Mutating a minibinder against a PIN domain-containing protein

The starting design was an 88-residue helical minibinder, and its target was a PIN domain-containing protein. Every structure and every effect on binding described here came from computation, not from experiment.

Target sequence: MSERVETVVLDSEALSAWIAQDRKLLAMLQVFHDMGADLVTGANTIVEVSHSRTNMPRLNWVLSRVKVEPVTEQAAKAAAELLKGAGLHGHKYAIDATVAEVALRQPKPVALLTSDNDDMTKLCGNQVRIIPL

Starting design: DDEDDEKTEKVLEGIAKLVKKPFKKNEPFSIAFVQLLEILKGDKENLKFFLKQFLRAAGVSKEVTDALTNNSNIDKIIKLLVKYFKEQ

Predicted starting complex, target first:
């Protein structure tokens, strides 16, 4: 099957929606999973999605179904180059850039589930299918 | 237009015959796919994307896939697809 998505990358808003059992997100994940795609996220999304009210058992259950990619020094430097190329300030967009870096190195075709459509398009270019939440 | 609806339905029936058996046997997938098409009403770009993924995975040619997912008829085709798979 040509053009089938091999990797689905989830940002922190996608993880939050999954934790909350958002109907749209659950349907997307079911479709992608049954078509054979792997689910991936960047480790810093755990930091961004977590707060004092986070259902940690639910988050841990979600994370057990996702490949969590570490943010190494090499990955952080690559994410910084993405920010520089996109003209985005690192203080505000650091976590988005690490998710974009993860997406750019996954087996293609890649879909990225995000509500930061414009920023993720600037970071990923045409190499990743941006699917707005 | 009843004639256009009948032609579209016959194309969809033909596509259903071309759909590879794994998708039919995967009933949870069909249920989730129909739900997704209904939830995404009004989001034409994502509707096109998911419909293309489905049709290409089912073995529909690129040319037919692009024609079915192009432009002004996509809402009508999605409604017929939803009706078809709900009734199966």
């Amino acid at each position: 099957m040509s053009e089938r998505v091999e990797t689905v990358v989830l940002d922190s808003e996608a993880l939050s929606a999954w934790i909350a059992q958002d109907r749209k997100l659950l349907a997307m994940l079911q479709v992608f999973h049954d078509m054979g795609a792997d689910l991936v996220t960047g480790a810093n999304t755990i930091v961004e999605v977590s707060h004092s009210r986070t259902n940690m058992p639910r988050l841990n259950w979600v994370l057990s179904r996702v490949k969590v990619e570490p943010v190494t020094e090499q990955a952080a430097k690559a994410a910084a180059e993405l920010l520089k190329g996109a003209g985005l300030h690192g203080h505000k967009y650091a976590i988005d850039a690490t998710v974009a870096e993860v997406a750019l190195r996954q087996p293609k075709p890649v879909a990225l589930l995000t509500s930061d459509n414009d920023d993720m398009t600037k970071l990923c270019g045409n190499q990743v299918r941006i699917i707005p939440l | 237009d009843d004639e256009d609806d009948e032609k579209t339905e016959k194309v969809l029936e033909g596509i259903a015959k071309l759909v590879k058996k794994p998708f039919k046997k995967n009933e949870p997938f069909s249920i989730a796919f129909v739900q997704l098409l209904e939830i995404l009403k009004g989001d034409k770009e994502n509707l096109k994307f998911f419909l293309k993924q489905f049709l290409r995975a089912a073995g529909v040619s690129k040319e037919v896939t692009d024609a079915l997912t192009n432009n002004s008829n996509i809402d009508k085709i999605i409604k017929l697809l939803v009706k078809y798979f709900k009734e199966q």

The binder sat on the target through its second and third helices. From helix 2, Phe29, Ala32, Phe33, Leu36 and Ile39 lay along a helical stretch of the target running from Arg23 to Met35. On helix 3, Phe49 touched target Val5, Phe32, Arg129 and Ile131, while Phe50 touched target Met28, Val31 and Phe32. Binder Gln53 and Arg56 reached the target's N-terminus, and binder Glu45 made a backbone hydrogen bond with target Arg129. Each round was built on the best design so far, called the reference, and compared with it.

In round 1, L36A was predicted to make the binder less sticky toward the target. Leu36, on binder helix 2, had rested against target Ala27, Met28 and Val31. The alanine variant had no reliable pose, so its contacts could not be read, but a methyl group probably covered too little of this hydrophobic patch. The starting design remained the reference.

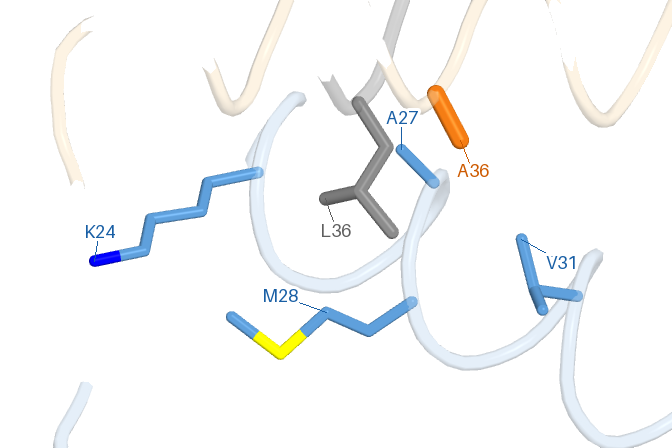
L36A with target Lys24, Ala27, Met28 and Val31, showing the old side chain in gray, the new one in orange and the target's residues in blue. Only one of the repeated predictions is pictured each time, with dashes for its possible hydrogen bonds; the description keeps to bonds found in a majority of the models.

Round 2 tried F33G, and its computed effect on binding was a reduction. Binder Phe33, about a turn from Leu36, had leaned on target Val31, and without it the complex could not be placed with confidence. Glycine both removes the ring and tends to destabilize a helix, and either might have mattered. The mutation was dropped.

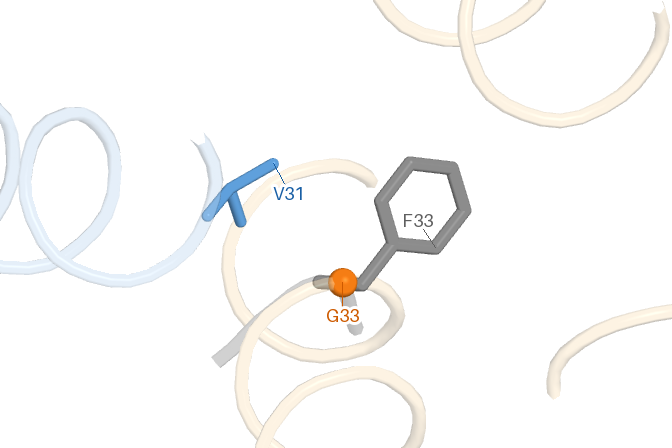
F33G with target Val31.

The L36F variant of round 3 was predicted to bind no differently from the reference. The ring kept target Met28 and Val31 and traded Ala27 for Phe32. Elsewhere, binder Asn46 gained a hydrogen bond to the backbone of target Ile130, while binder Glu45 lost its bond with Arg129. Set beside the alanine result, this suggested that position 36 needed hydrophobic bulk but was flexible about shape. Leucine stayed.

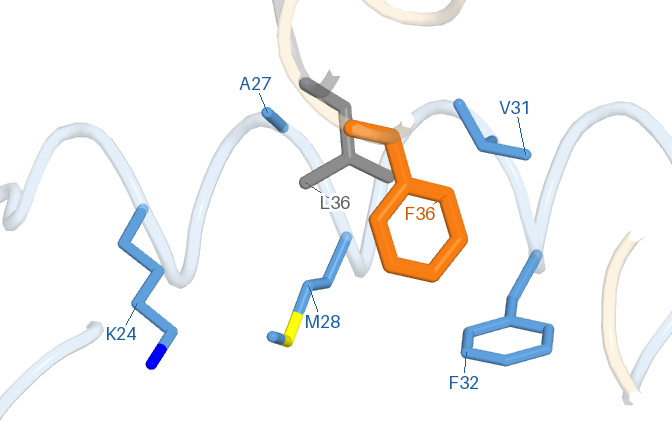
L36F with target Lys24, Ala27, Met28, Val31 and Phe32.

In round 4, the model indicated that Q53F strengthened the interface. Gln53, on binder helix 3, had hydrogen-bonded to the backbone of target Glu3 and Val5 and touched Met35. Phenylalanine gave up those bonds and lay against target Glu3, Arg4, Val5 and Met35. Burying a ring may have been worth more than hydrogen bonds for which water could compete. Binder Leu18 also reached target Arg4, and binder Lys21 paired with target Asp34, although binder Phe50 left Val31. This variant became the reference.

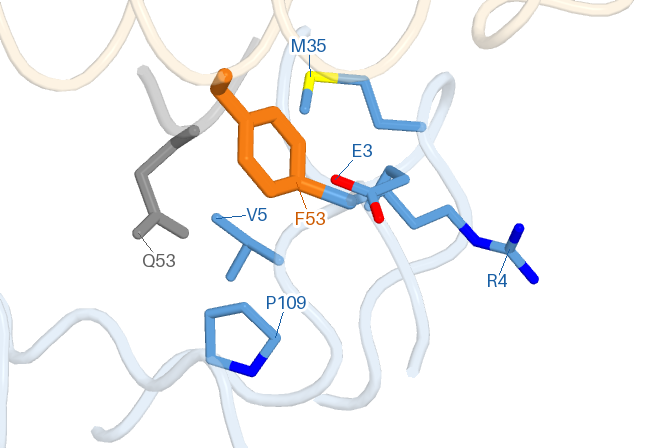
Q53F with target Glu3, Arg4, Val5, Met35 and Pro109, the old binder laid onto the new pose.

A32R, in round 5, left the binder less sticky in the prediction. In the reference, Ala32 on helix 2 sat against target Ala27 and Gln30. Arginine formed a salt bridge with target Asp34 instead, and the binder took a different pose. The charges were complementary, but the long side chain may not have fitted the existing arrangement. It was not kept.

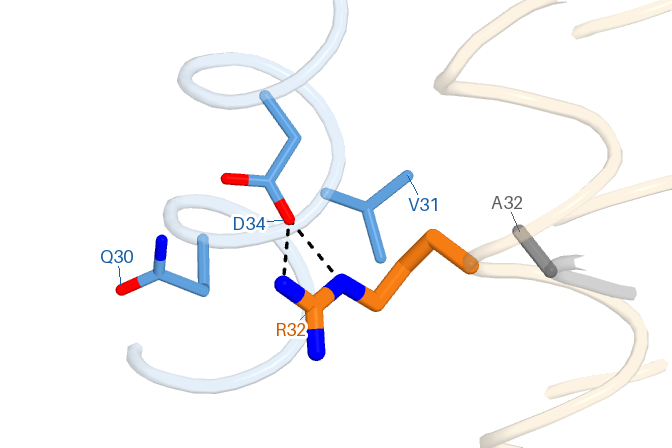
A32R with target Gln30, Val31 and Asp34, the old binder laid onto the new pose.

Round 6 combined N46T and F49G on helix 3, and the predicted effect on binding was an improvement. Binder Asn46 had only grazed target residues 129 to 132, whereas threonine settled against Met28 and Pro132 and hydrogen-bonded to the Pro132 backbone. Its methyl and hydroxyl groups suit a spot offering both nonpolar surface and a polar partner. Binder Phe49 had pressed on target Val5 and Arg129, while glycine merely skirted Arg129, Ile130 and Ile131.

The pose shifted as well. Binder Leu36 met target Ala27, Leu40 met Lys24, and Asp43 formed a salt bridge with that same lysine. The Leu18 and Lys21 contacts from round 4 disappeared, as did binder Ala32's contact with target Gln30. Removing the ring may have let the binder reseat, but neither mutation was tested alone. Both entered the reference.

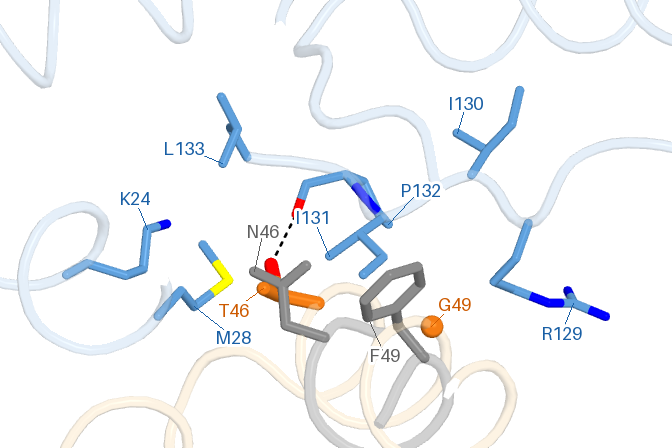
N46T and F49G with target Lys24, Met28 and Arg129 to Leu133, the old binder laid onto the new pose.

Round 7 brought A32R, R56E and A57S together, and the variant was predicted to bind more strongly. Binder Ala32 by then had little contact with the target, and arginine reached Gln30 and formed a salt bridge with Asp34. On helix 3, Arg56 had just brushed target Arg4, while glutamate paired with target Arg129. Binder Ala57 had made a backbone hydrogen bond with target Arg4 and touched Pro109, and serine lay against Glu6 instead.

Binder Leu40 also gained target Met28. From helix 4, Asp66 paired with target Arg129, and Lys62 came close to it despite their like charges. Better charge matching was a plausible reason for the gain, though no single mutation could be credited. A32R had made the same salt bridge in round 5, so its value may have depended on the pose, or its companions may have outweighed a cost. All three were carried into the new reference.

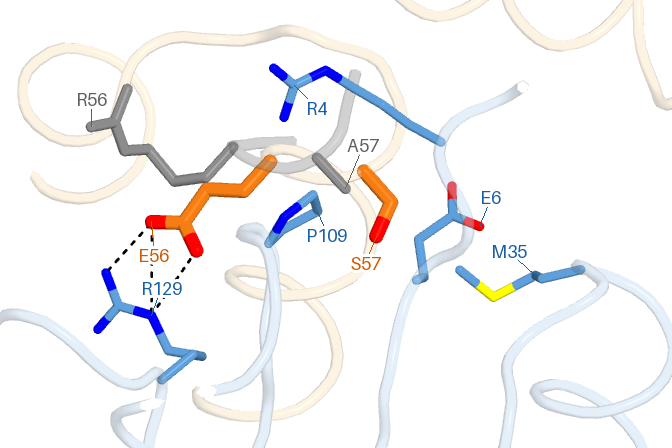
A57S and R56E with target Arg4, Glu6, Met35, Pro109 and Arg129.

In round 8, L40M weakened the modelled interface. Leu40, on binder helix 2, had touched target Lys24 and Met28, while methionine held only Lys24. The branched, less flexible leucine may have fitted better, though the missing contact was not necessarily the cause. Leucine was retained.

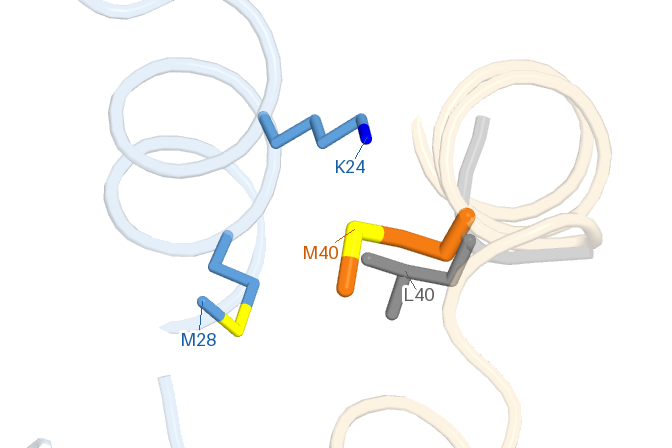
L40M with target Lys24 and Met28.

Round 9 paired F54V with I78S, leaving predicted stickiness about where it was. Valine on binder helix 3 touched target Met35 just as Phe54 had, so a full ring seemed unnecessary there. Position 78, on helix 5, had no lasting contact with the target as either residue. Binder Leu40 lost target Met28 here without a penalty, which made that loss an incomplete explanation for round 8. The reference stood.

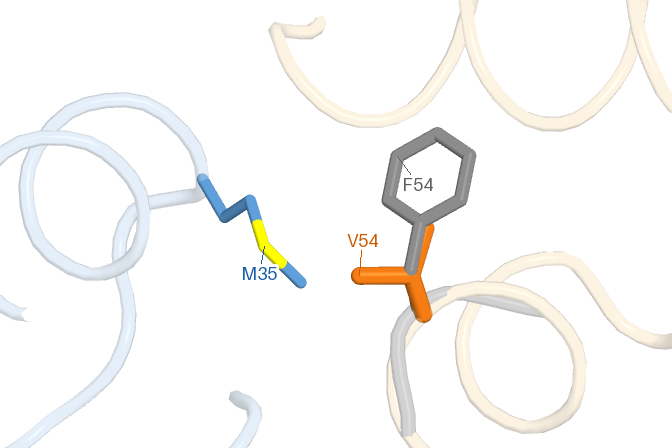
F54V with target Met35.

The computed effect of K62E and V82I in round 10 was neutral. Glutamate on binder helix 4 removed the like-charge approach of Lys62 to target Arg129 but found no steady partner. Position 82, on helix 5, stayed off the interface. The apparent repulsion had probably cost little, and neither mutation was adopted.

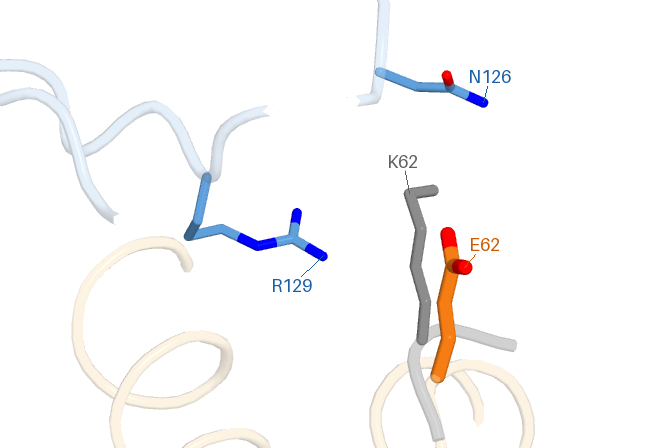
K62E with target Asn126 and Arg129.

In round 11, the K52M variant was expected to bind much as the reference did. Lys52, on binder helix 3, had lain against target Arg129, bringing two positive charges together. Methionine preserved the contact without the charge. The lack of a gain suggested that solvent or nearby acidic residues already softened the repulsion. Lysine stayed.

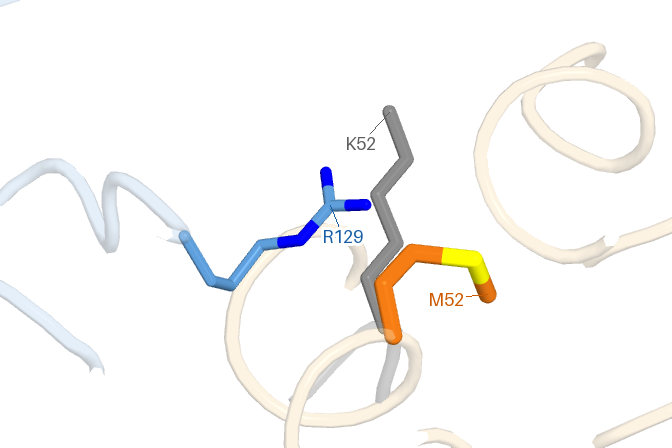
K52M with target Arg129.

Round 12 joined S30N to K52M, and the model left the strength of the interface essentially unchanged. Binder Met52 again rested on target Arg129. Position 30 of binder helix 2 made no consistent contact as serine or asparagine, so that swap had little to act on. The pair was set aside.

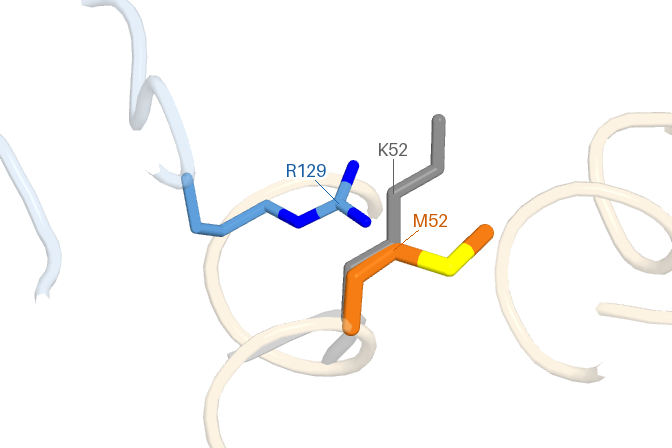
K52M with target Arg129.

I39L, in round 13, made the binder neither more nor less sticky in the prediction. Ile39 on helix 2 had touched target Arg23 and Lys24, whose long side chains offer nonpolar stems. Leucine kept only Arg23, and binder Leu40 again lost target Met28. This end of the helix appeared to tolerate some repacking, and the reference was unchanged.

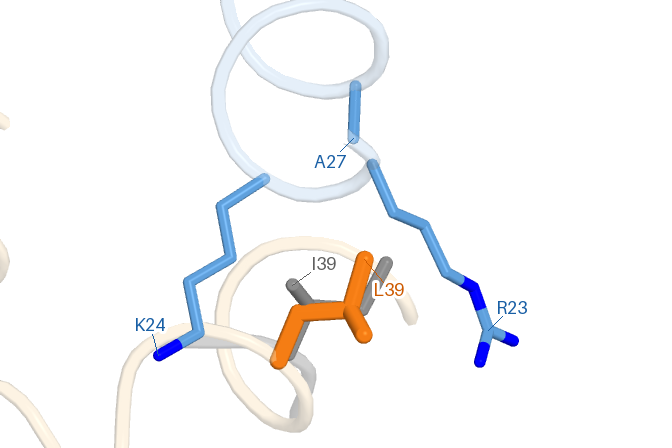
I39L with target Arg23, Lys24 and Ala27.

Round 14 tested K62E alone, with a neutral predicted effect on binding. The binder's new glutamate came only marginally into contact with target Arg129 and formed no salt bridge. As in round 10, reversing this charge offered no reason to replace the reference.

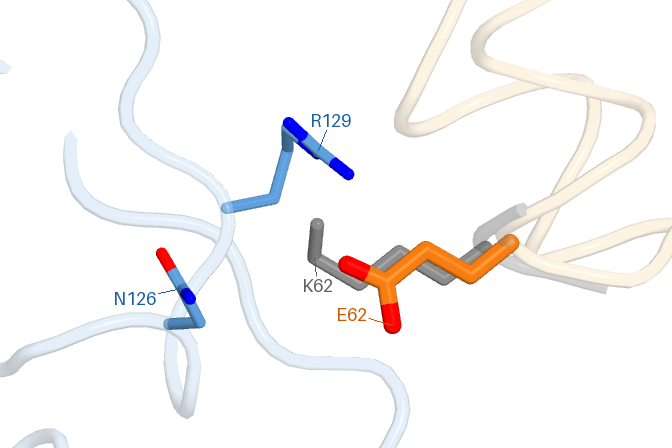
K62E with target Asn126 and Arg129.

The round 15 variant, carrying P28K, K52M and K62E, was computed to bind about as well as the reference. Binder position 28, on helix 2, stayed clear of the target, and Met52 kept the contact with target Arg129. Binder Glu62 this time formed a salt bridge with target Lys108. Even with both lysines near Arg129 replaced and an ion pair added, nothing measurable in the model was gained, perhaps because exposed charges are well screened by water. None was kept.

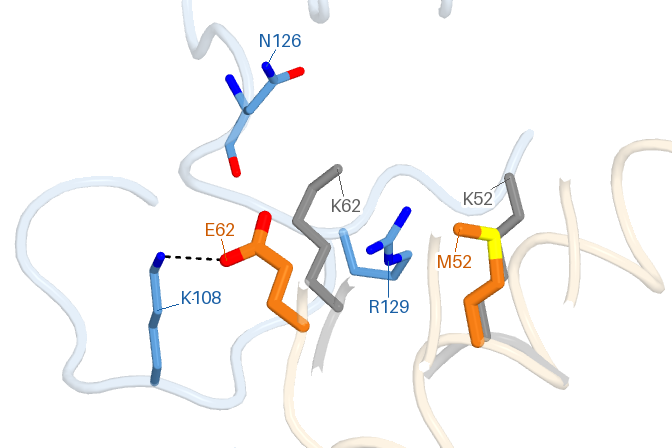
K62E and K52M with target Lys108, Asn126 and Arg129.

In round 16, Q35K, K52M and S61P left the modelled interface about as strong as before. Binder positions 35, on helix 2, and 61, in a loop, had no stable target contact before or after, and Met52 lay on target Arg129 once more. Binder Glu45 picked up target Pro132, and binder Lys62 hydrogen-bonded to target Asn126, including its backbone. These extra contacts did not translate into a gain, and the reference held.

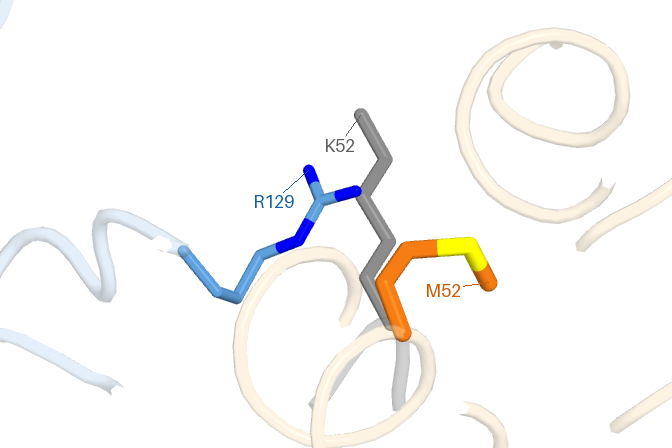
K52M with target Arg129.

K62I, in round 17, produced no real change in predicted stickiness. Isoleucine removed the binder's positive charge near target Arg129 and only skimmed that residue and Asn126. With basic, acidic and hydrophobic side chains all faring alike, position 62 looked peripheral. It remained lysine.

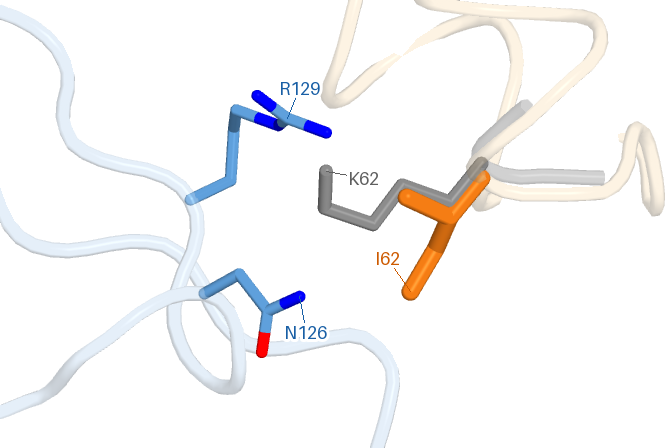
K62I with target Asn126 and Arg129.

Round 18 combined F29I, L36R and F54I, and the predicted effect was a reduction in binding. Binder Phe29 had covered target Asp34 and Met35, but isoleucine reached only Asp34. Arginine at binder position 36 kept target Ala27 and Val31 and exchanged Met28 for Gln30, while Ile54 still touched target Met35. Binder Phe33, Ile39 and Phe50 gained target Val31, Ala27 and Met28, respectively, and binder Arg32 lost Gln30. A charge on the hydrophobic patch was a likely cost, consistent with leucine and phenylalanine both suiting position 36, but the smaller residue at 29 could also have contributed. The set was discarded.

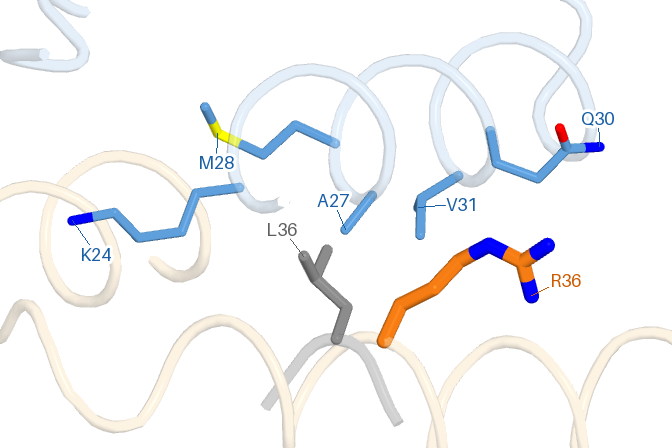
L36R with target Lys24, Ala27, Met28, Gln30 and Val31.

In round 19, the variant with L40S and E56V was predicted to bind far more weakly. Binder Leu40 had rested on target Lys24 and Met28, and binder Glu56 had paired with target Arg129. No trustworthy pose emerged for the variant. Serine is too small and polar to stand in for leucine, and valine cannot form a salt bridge, so two separate supports may have gone at once. Their shares could not be separated, and neither mutation was kept.

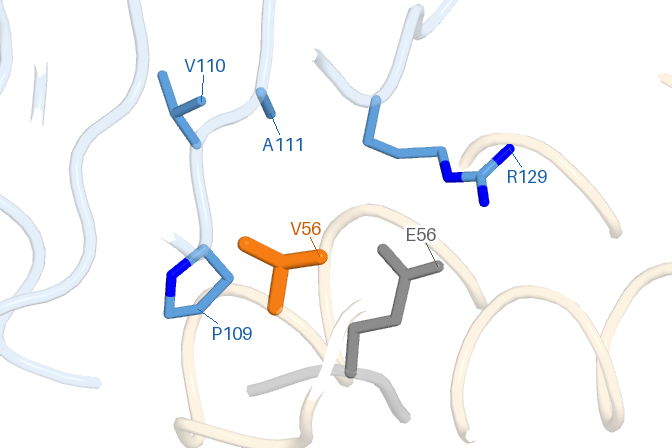
E56V with target Pro109, Val110, Ala111 and Arg129, the variant laid onto the earlier design's pose.

The best design overall was the reference from round 7, carrying A32R, N46T, F49G, Q53F, R56E and A57S. Its predicted binding was far better than that of the start, and its interface was modelled with confidence.

Final design: DDEDDEKTEKVLEGIAKLVKKPFKKNEPFSIRFVQLLEILKGDKETLKGFLKFFLESAGVSKEVTDALTNNSNIDKIIKLLVKYFKEQ

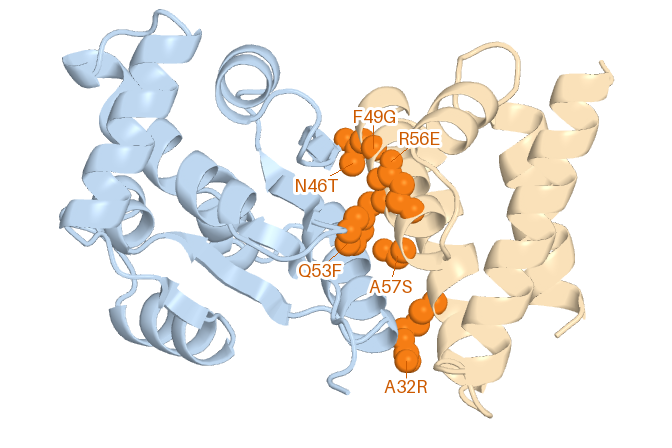
The whole final complex, with the target in pale blue, the binder in pale orange and the side chains that differ from the start as orange spheres.

The predictions favored a binder that covered the target's helical patch of Ala27, Met28, Val31, Phe32 and Met35 with hydrophobic side chains. That meant leucine or phenylalanine at binder position 36, supported by Phe29, Phe50 and a nonpolar residue at 54, with isoleucine or leucine at 39 and leucine at 40 toward target Arg23 and Lys24. Phenylalanine at 53 was the only mutation to improve predicted binding on its own, and it ended up among target Glu6, Val8, Phe32, Pro109, Val110, Ala111 and Arg129. Threonine at 46, bonded to the target's Pro132 backbone, was favored together with glycine at 49.

Around this core, the favored design matched the target's charges, with binder Arg32 facing Asp34, Asp43 facing Lys24, and Glu56 and Asp66 facing Arg129. These pairs arose through combined mutations, and arginine at 32 was unfavorable when tried alone in an earlier pose. The predictions argued against alanine at 36, methionine at 40 and, at least in the starting pose, glycine at 33. They also disfavored the combinations that put arginine at 36 or stripped away both Leu40 and Glu56. Replacing the lysines at 52 and 62, or changing residues away from the interface, brought no predicted benefit.